# Design review: an antibody Fv against a YruB-family glutaredoxin-like protein

The surface this Fv covers on its target, a bacterial glutaredoxin-like protein of the YruB family, comprises a proline and tyrosine at the start of a helix, a neighboring patch of valines and glycines, and a polar flank of threonines and arginines. All structures and binding changes here are computed predictions, not measurements.

Target sequence: MEKVVVYSSDTCPYCVAAKDFLKENKVDFVEKNVTTDTEARNELIEKGYRGVPVIVVGDEEIVGFDKPRLESLLNL

Starting design: VH: QVQLQESGPGLVKPSQTLSLTCSFSGFSFSTSGAGIGWIRQPSGKGLEWLAHIASIDHKDYNPSLKSRLTISKDTSKNQVSLKITSVTAADTAVYFCAHVDYFENNFEYWGQGTLVTVSS VL: DIQMTQSTSSLSASVGDRVTITCRASQSIFDQLNWYQQKPGKAVKLLIYYADELQSGVPSRFSGSGSGTDYTLTISSLQQEDFATYFCQQALSLPYTFGQGTKLEIK

Predicted starting complex, target first:
């Protein structure tokens, strides 16, 4: 089972959409909310990103809620 | 290029509903991360965020005005509308629409603004 | 709501000057800070996002810095077209809020 991590924020409707998509497809994920979590924010910056969502599936990083790519990586 | 233009009535009487339209081009609502927001500026004052709508039809409103605001979109016309009910002189302002970049979390491109005066 | 304060409402400067405009948030905003330029009758222009990222097409004389609650916009060598009003805006939480603006005027 691939590990799925979602970097999100409190003001991000596309982050809500991504999380809802994963829940509807019964995919477990860990949320890292960058609004107040300094470690999560630092992880995101270290990866080279300045925005959310960023969805990590195993070794792959999806920038934004790219639904077709997420479906492909999750075999959905 | 992203282009936005506001249109509005110019003059509205107190207690009426103010209707504004943002016509836009140069981006697609089918792409994640896109939206349209409304910001206003009363004369001699700063900017006040009113509302925004995401391409996925998610809406957010400024809580101080939420009971009077309605934002909606018409994707077939590339337009977003804002309605403000029960207007008073305090709603006199220049109204801007702007392209919202939800990924980087900013108002990336703005229209020129349209002045709305509430006067009897 | 997060209040944004620009303590200087107006600032006079000459072409070629180095100009610094400050902005303070009522709580830590984790670099979720944008800077905008406004000229009368013109579309507002995004200059800086995420505290220090320069928007595409903005001259490199503009830079942003700061962290936590305290943020700064710097214009390293003021040009004639830079006379405008500058606003900071927090993007951490709704409602989005703006500073009152700093009007940069010709000395």
């Amino acid at each position: 089972m691939e590990k799925v991590v979602v970097y999100s924020s409190d003001t991000c409707p596309y982050c809500v959409a991504a999380k809802d998509f994963l829940k509807e497809n019964k995919v477990d994920f860990v949320e890292k909310n960058v609004t107040t979590d300094t470690e999560a924010r630092n992880e995101l910056i270290e990866k080279g990103y300045r925005g959310v969502p960023v969805i990590v599936v195993g070794d792959e990083e999806i920038v934004g809620f790219d639904k077709p790519r997420l479906e492909s990586l999750l075999n959905l | 290029q992203v282009q936005l233009q506001e249109s509005g009535p110019g003059l509205v009487k107190p207690s009426q509903t103010l209707s504004l339209t943002c016509s836009f081009s140069g981006f697609s609502f089918s792409t994640s991360g896109a939206g349209i927001g409304w910001i206003r500026q009363p004369s001699g004052k700063g900017l006040e965020w009113l509302a925004h709508i995401a391409s996925i039809d998610h809406k957010d409103y400024n809580p101080s005005l939420k009971s009077r605001l309605t934002i909606s979109k018409d994707t077939s016309k590339n337009q977003v509308s804002l309605k403000i009910t029960s207007v008073t002189a305090a709603d006199t302002a220049v109204y801007f629409c702007a392209h919202v970049d939800y990924f980087e979390n900013n108002f990336e491109y703005w229209g020129q603004g349209t002045l709305v005066t509430v006067s009897s | 709501d997060i209040q944004m304060t620009q303590s200087t409402s107006s600032l006079s400067a000459s072409v070629g000057d180095r100009v610094t405009i400050t902005c303070r948030a009522s709580q830590s905003i984790f670099d979720q800070l944008n800077w905008y330029q406004q000229k009368p009758g013109k579309a507002v222009k995004l200059l800086i996002y995420y505290a220090d990222e320069l928007q595409s097409g903005v001259p490199s004389r503009f830079s942003g810095s700061g962290s936590g609650t305290d943020y700064t916009l710097t214009i390293s060598s003021l040009q004639q077209e830079d006379f405008a009003t500058y606003f900071c805006q927090q993007a951490l939480s709704l409602p989005y809020t703006f500073g009152q603006g700093t009007k940069l005027e010709i000395k």

Numbering runs sequentially along each chain rather than following an antibody scheme. Binder residues are marked heavy or light, and unmarked residues are the target's.

At the start, the heavy loops surround P13 and Y14, while heavy F103 lies against G51, V52, V54 and V63. The light chain covers T11, T35, R41 and R50. Each round mutates the reference, meaning the best design so far, and is compared with it.

## Round 1: heavy S32R + heavy Y102I

Under heavy S32R + heavy Y102I, predicted binding is far worse. In the reference, heavy S32 hydrogen-bonds to the F65 backbone and heavy Y102 rests on P13 and Y14. The variant cannot be placed reliably, so its contacts are unknown and neither mutation can be singled out.

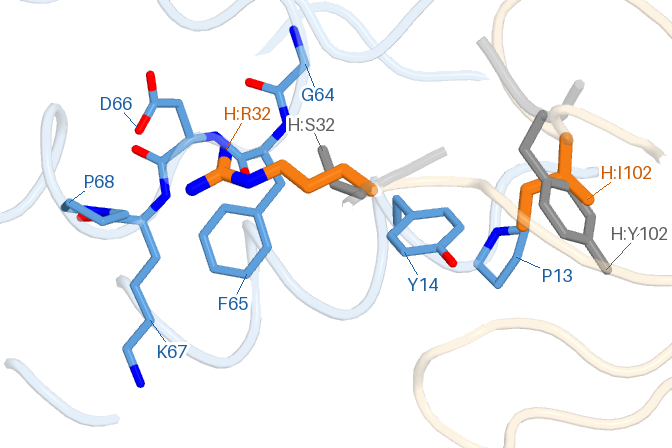
Heavy S32R + heavy Y102I are overlaid on the reference pose near P13, Y14 and F65, with old side chains gray, new ones orange and target residues blue. Only one of the repeated predictions is pictured each time, with dashes for its possible hydrogen bonds; the text goes by what most predictions agree on, which may be fewer bonds.

## Round 2: light S93L + light Y96K

Light S93L + light Y96K leaves predicted affinity about as it is, and the reference stays. In CDR-L3, light position 93 only grazes T11 with either side chain, while the lysine gives up most of the tyrosine's packing there. Light Y50 also loses its hydrogen bond to R41. These contacts seem dispensable, unless the mutations offset each other.

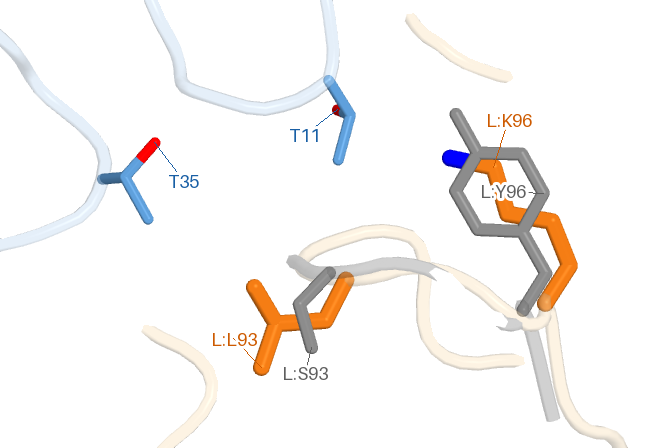
Light S93L + light Y96K are shown with T11 and T35.

## Round 3: heavy S55W + heavy Y102V

The binder with heavy S55W + heavy Y102V is expected to bind far less avidly than the reference. Heavy S55 normally hydrogen-bonds to Y14 through both backbone and side chain. No dependable pose emerges, but removing its hydroxyl and the heavy Y102 ring plausibly loosens the hold on Y14.

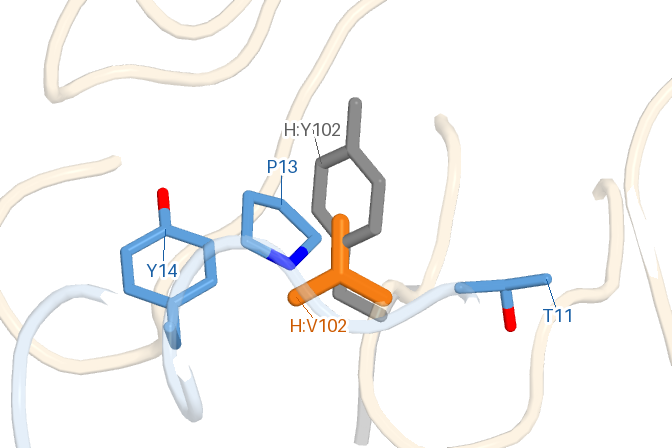
Heavy Y102V is overlaid on the reference pose beside T11, P13 and Y14.

## Round 4: heavy H58A

The prediction places heavy H58A far below the reference. This CDR-H2 histidine leans on P13, and alanine is probably too short to do so, although the variant's pose is too uncertain to confirm it.

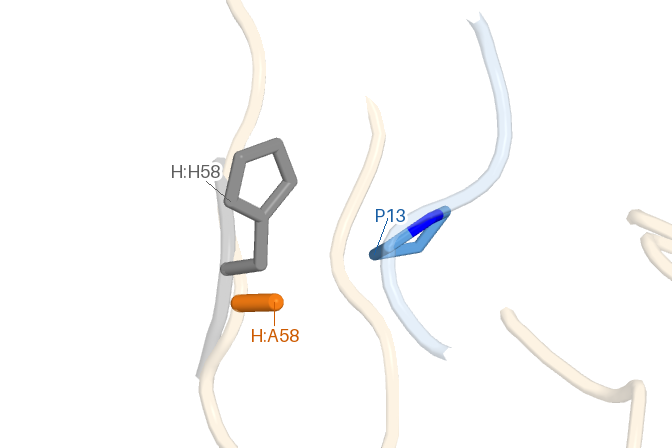
Heavy H58A is shown beside P13.

## Round 5: heavy Y102V

The computed binding call for heavy Y102V is a large loss. Again there is no trustworthy pose, but this mutation evidently does harm without heavy S55W. Aromatic rings stack well against proline and tyrosine, and a short, branched valine probably cannot cover P13 and Y14 as fully.

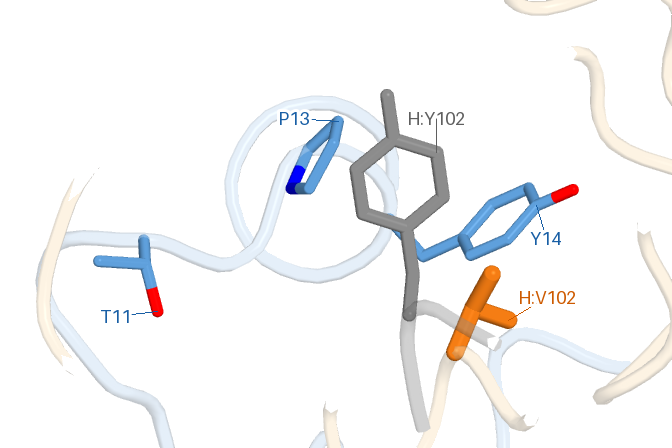
Heavy Y102V is shown with T11, P13 and Y14.

## Round 6: heavy A34V + light F30L

With heavy A34V + light F30L, the binder is predicted to bind more strongly and becomes the reference. Heavy V34 keeps the backbone hydrogen bond to Y14. Light L30 keeps its backbone bond to R41 and now lies against that arginine, where the phenylalanine lay against T35 and T36.

Nearby, R50 gains a salt bridge from light D31 and hydrogen bonds from light Y50. Lost are the backbone bond from heavy F103 to V52, the light Y50 bond to R41 and light L92's packing against T35. Closer engagement of R50 may explain the gain, but neither mutation can be credited alone.

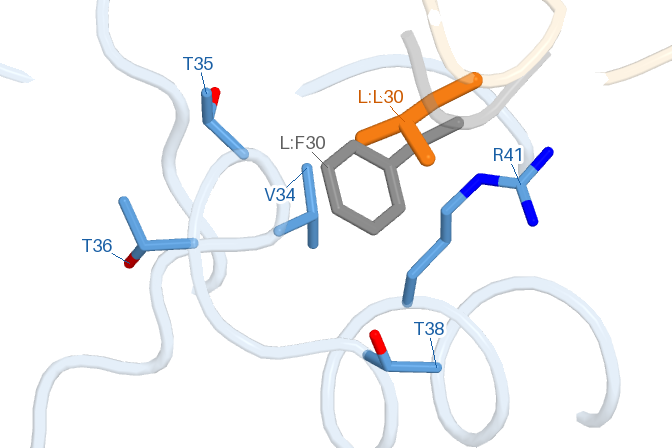
Light F30L is shown with T35, T36 and R41.

## Round 7: heavy A54L

Under heavy A54L, modelled binding is far worse. The alanine's methyl group sits against Y14. The leucine variant has no reliable pose, so crowding is a likely explanation but remains an inference.

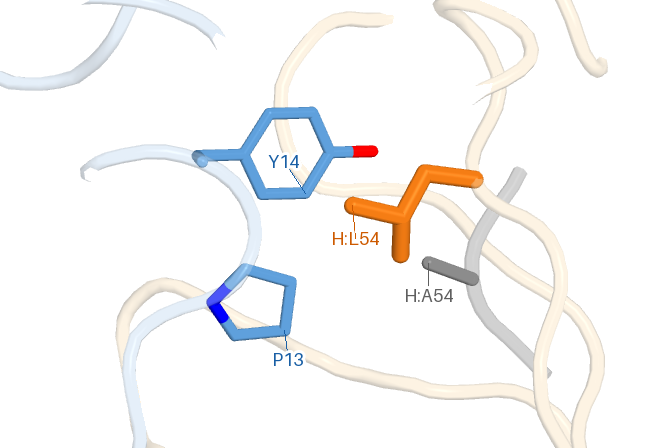
Heavy A54L is shown beside P13 and Y14.

## Round 8: light D31Y

Light D31Y sharply weakens predicted affinity. The aspartate forms salt bridges with R41 and R50, whereas tyrosine merely rests against R41. Light Y50 also loses its hydrogen bonds to R50. Bonds gained elsewhere to V52, T11 and R41 do not compensate, suggesting that this basic flank needs the negative charge.

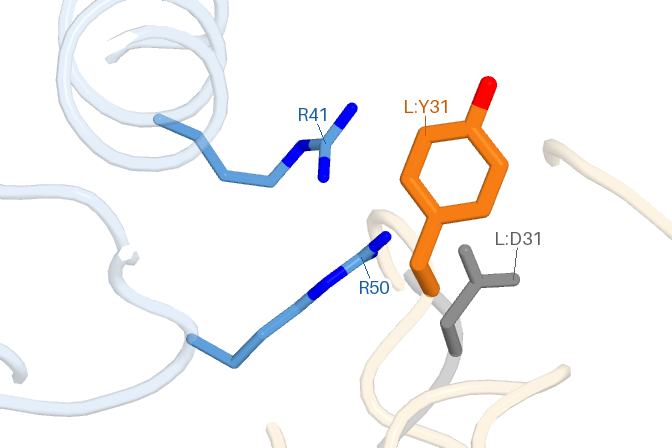
Light D31Y is shown with R41 and R50.

## Round 9: light L94Y

The binder with light L94Y is expected to bind more avidly than the reference, and replaces it. Leucine only brushes T11, while the larger ring settles against it. T11 also gains hydrogen bonds from heavy N105 and the light A91 backbone. Heavy H58 reaches V16, though heavy I56 leaves P13. A closer fit around T11 is the likely benefit.

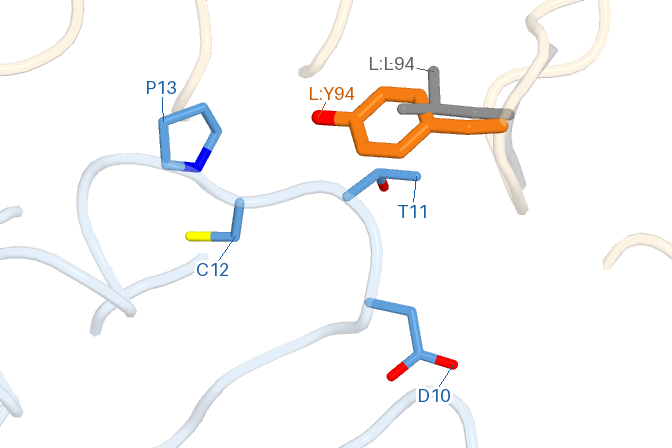
Light L94Y is shown with D10, T11, C12 and P13.

## Round 10: heavy G33L + light Y94L

Modelling places heavy G33L + light Y94L below the reference. Where glycine hardly met Y14, heavy L33 makes a backbone hydrogen bond to it and contacts both Y14 and G64. Light L94 still meets T11. However, the bonds from heavy S32 to F65 and heavy N105 to T11 disappear, as does heavy H58's contact with V16. Undoing the previous gain probably contributes, leaving the effect of heavy G33L unclear.

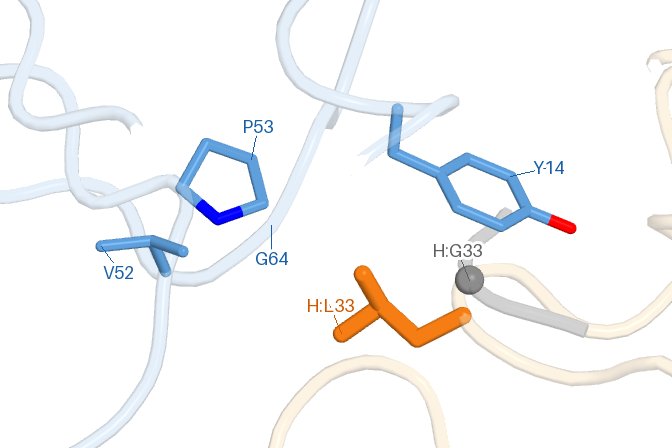
Heavy G33L is shown with Y14, V52, P53 and G64.

## Round 11: heavy E104H

The predicted binding call for heavy E104H is a gain, and the mutation is carried forward. The CDR-H3 glutamate had no lasting target contact, but histidine lies against R50, perhaps because a flat ring suits arginine's planar end group. Next door, heavy F103 recovers its backbone bond to V52 and reaches G64. Light Y50 trades its hydrogen bonds to R50 for packing against I45, and heavy H58 leaves V16.

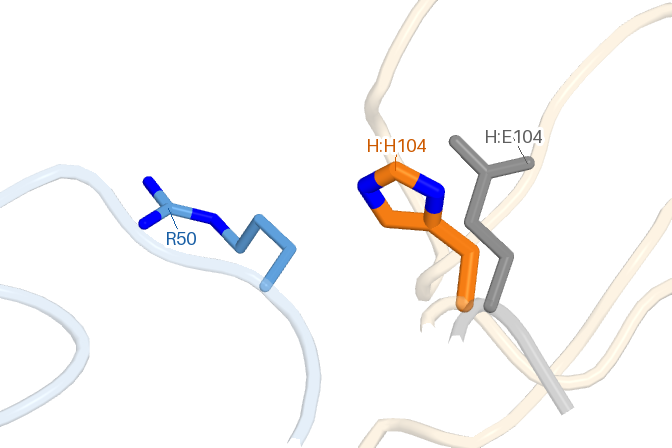
Heavy E104H is shown beside R50.

## Round 12: heavy V34M

With heavy V34M, the binder is modelled to bind about as strongly as the reference, which is retained. Both residues hydrogen-bond to Y14 through the backbone, so the longer side chain appears to add nothing.

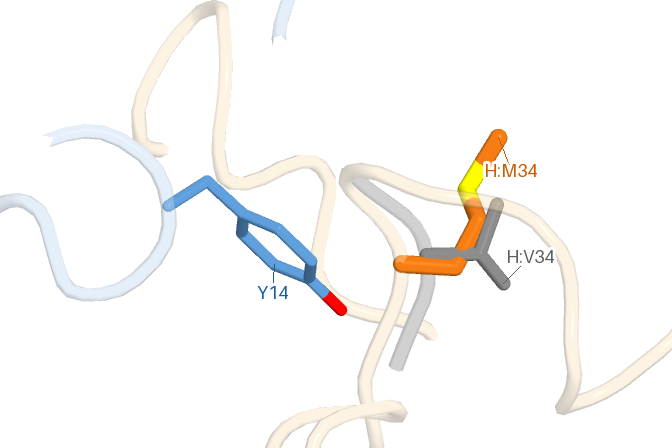
Heavy V34M is shown beside Y14.

## Round 13: heavy D60Y

Under heavy D60Y, predicted binding is essentially unaffected, and the mutation is not kept. Aspartate had no stable contact, whereas tyrosine reaches P13, and the light A91 backbone gains a bond to T11. The contacts do not explain why these additions bring no benefit.

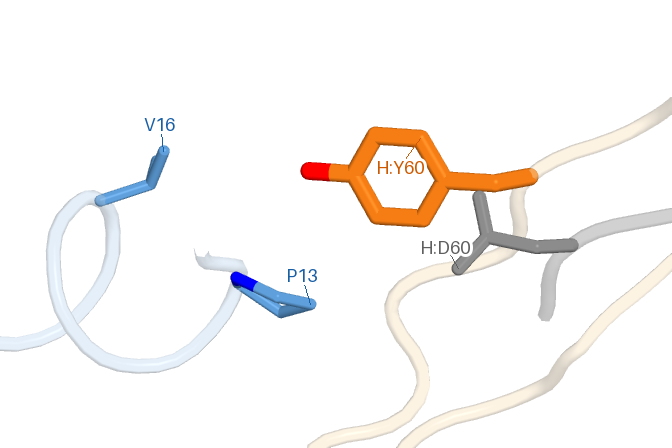
Heavy D60Y is shown with P13 and V16.

## Round 14: heavy A54M

Heavy A54M greatly weakens computed affinity. Methionine touches P13 as well as the Y14 that alanine contacts, while light Y50 loses I45. Together with the leucine result, this suggests a tight space where extra bulk disturbs the fit.

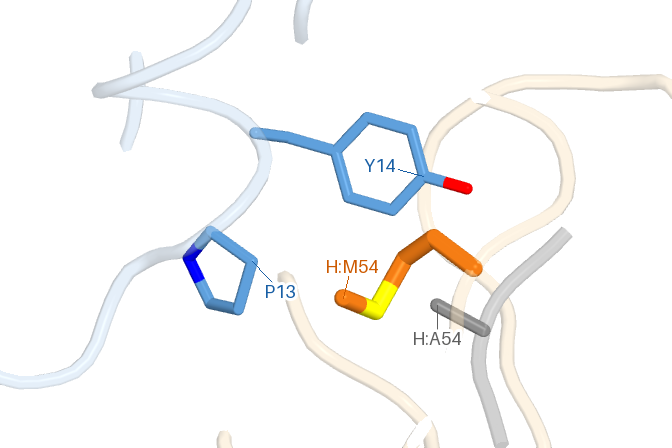
Heavy A54M is shown with P13 and Y14.

## Round 15: heavy S55W + heavy H58Y

The binder with heavy S55W + heavy H58Y is predicted to bind far less avidly than the reference. Tryptophan replaces both hydrogen bonds to Y14 with packing against P13 and Y14, and tyrosine extends the histidine's P13 contact to V16. Light D52 gains a salt bridge to R50 and light A91 a bond to T11, but heavy S32, heavy A54 and light Y50 lose F65, Y14 and I45, respectively. The bulkier CDR-H2 may shift the binder, though neither mutation is tested alone.

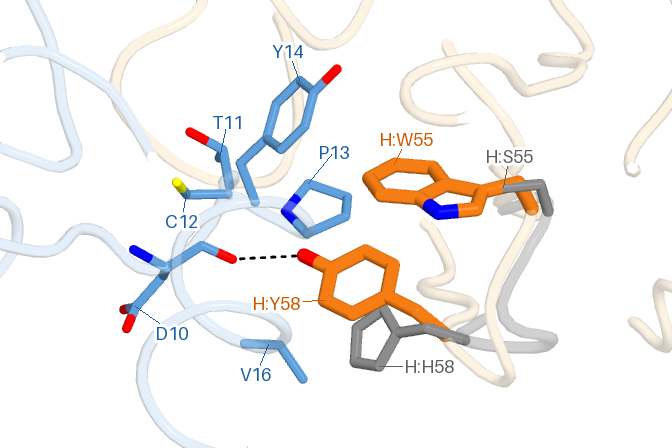
Heavy S55W + heavy H58Y are shown near P13, Y14 and V16, with the reference overlaid on the new pose.

## Round 16: heavy G33S + heavy Y102I

The prediction puts heavy G33S + heavy Y102I below the reference. Serine, like glycine, only skims Y14, and isoleucine keeps contact with P13 and Y14. Heavy S32 loses its bond to F65, as in the other variant that replaces heavy G33. Either an altered CDR-H1 or the missing aromatic ring could be responsible.

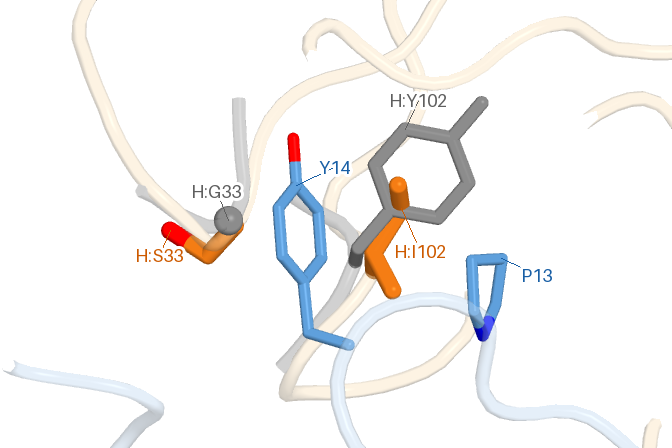
Heavy G33S + heavy Y102I are shown with P13 and Y14.

## Heavy A34V + heavy E104H + light F30L + light L94Y

The best design overall is the reference from round 11. With these four mutations it is predicted to bind far better than the start, and its interface is modelled with confidence.

Final design: VH: QVQLQESGPGLVKPSQTLSLTCSFSGFSFSTSGVGIGWIRQPSGKGLEWLAHIASIDHKDYNPSLKSRLTISKDTSKNQVSLKITSVTAADTAVYFCAHVDYFHNNFEYWGQGTLVTVSS VL: DIQMTQSTSSLSASVGDRVTITCRASQSILDQLNWYQQKPGKAVKLLIYYADELQSGVPSRFSGSGSGTDYTLTISSLQQEDFATYFCQQALSYPYTFGQGTKLEIK

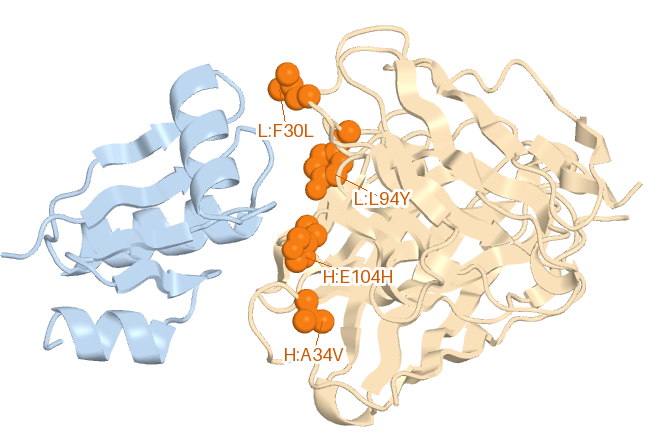
The final complex is shown with the target pale blue, the binder pale orange and the mutated side chains as orange spheres.

## What this target wants from a binder

Around P13 and Y14, the predictions favor a small residue at heavy 54, a small hydrogen-bonding one at heavy 55, histidine at heavy 58 and an aromatic ring at heavy 102. Heavy F103 covers the valine-rich patch, though no substitution tests it. Heavy S32 and heavy G33 are best retained, on the evidence of paired mutations only.

At R41 and R50, the predictions favor an acid at light 31 and histidine over glutamate at heavy 104, with light Y50 and light E53 supplying further contacts. Light L30 and heavy V34 are supported as a pair. Tyrosine is preferred at light 94, although its packing against T11 is not among the final design's main contacts.

The changes to avoid are added bulk at heavy 54, shorter side chains at heavy 58 or heavy 102, and loss of the charge at light 31. Extra contact alone does not reliably improve predicted binding.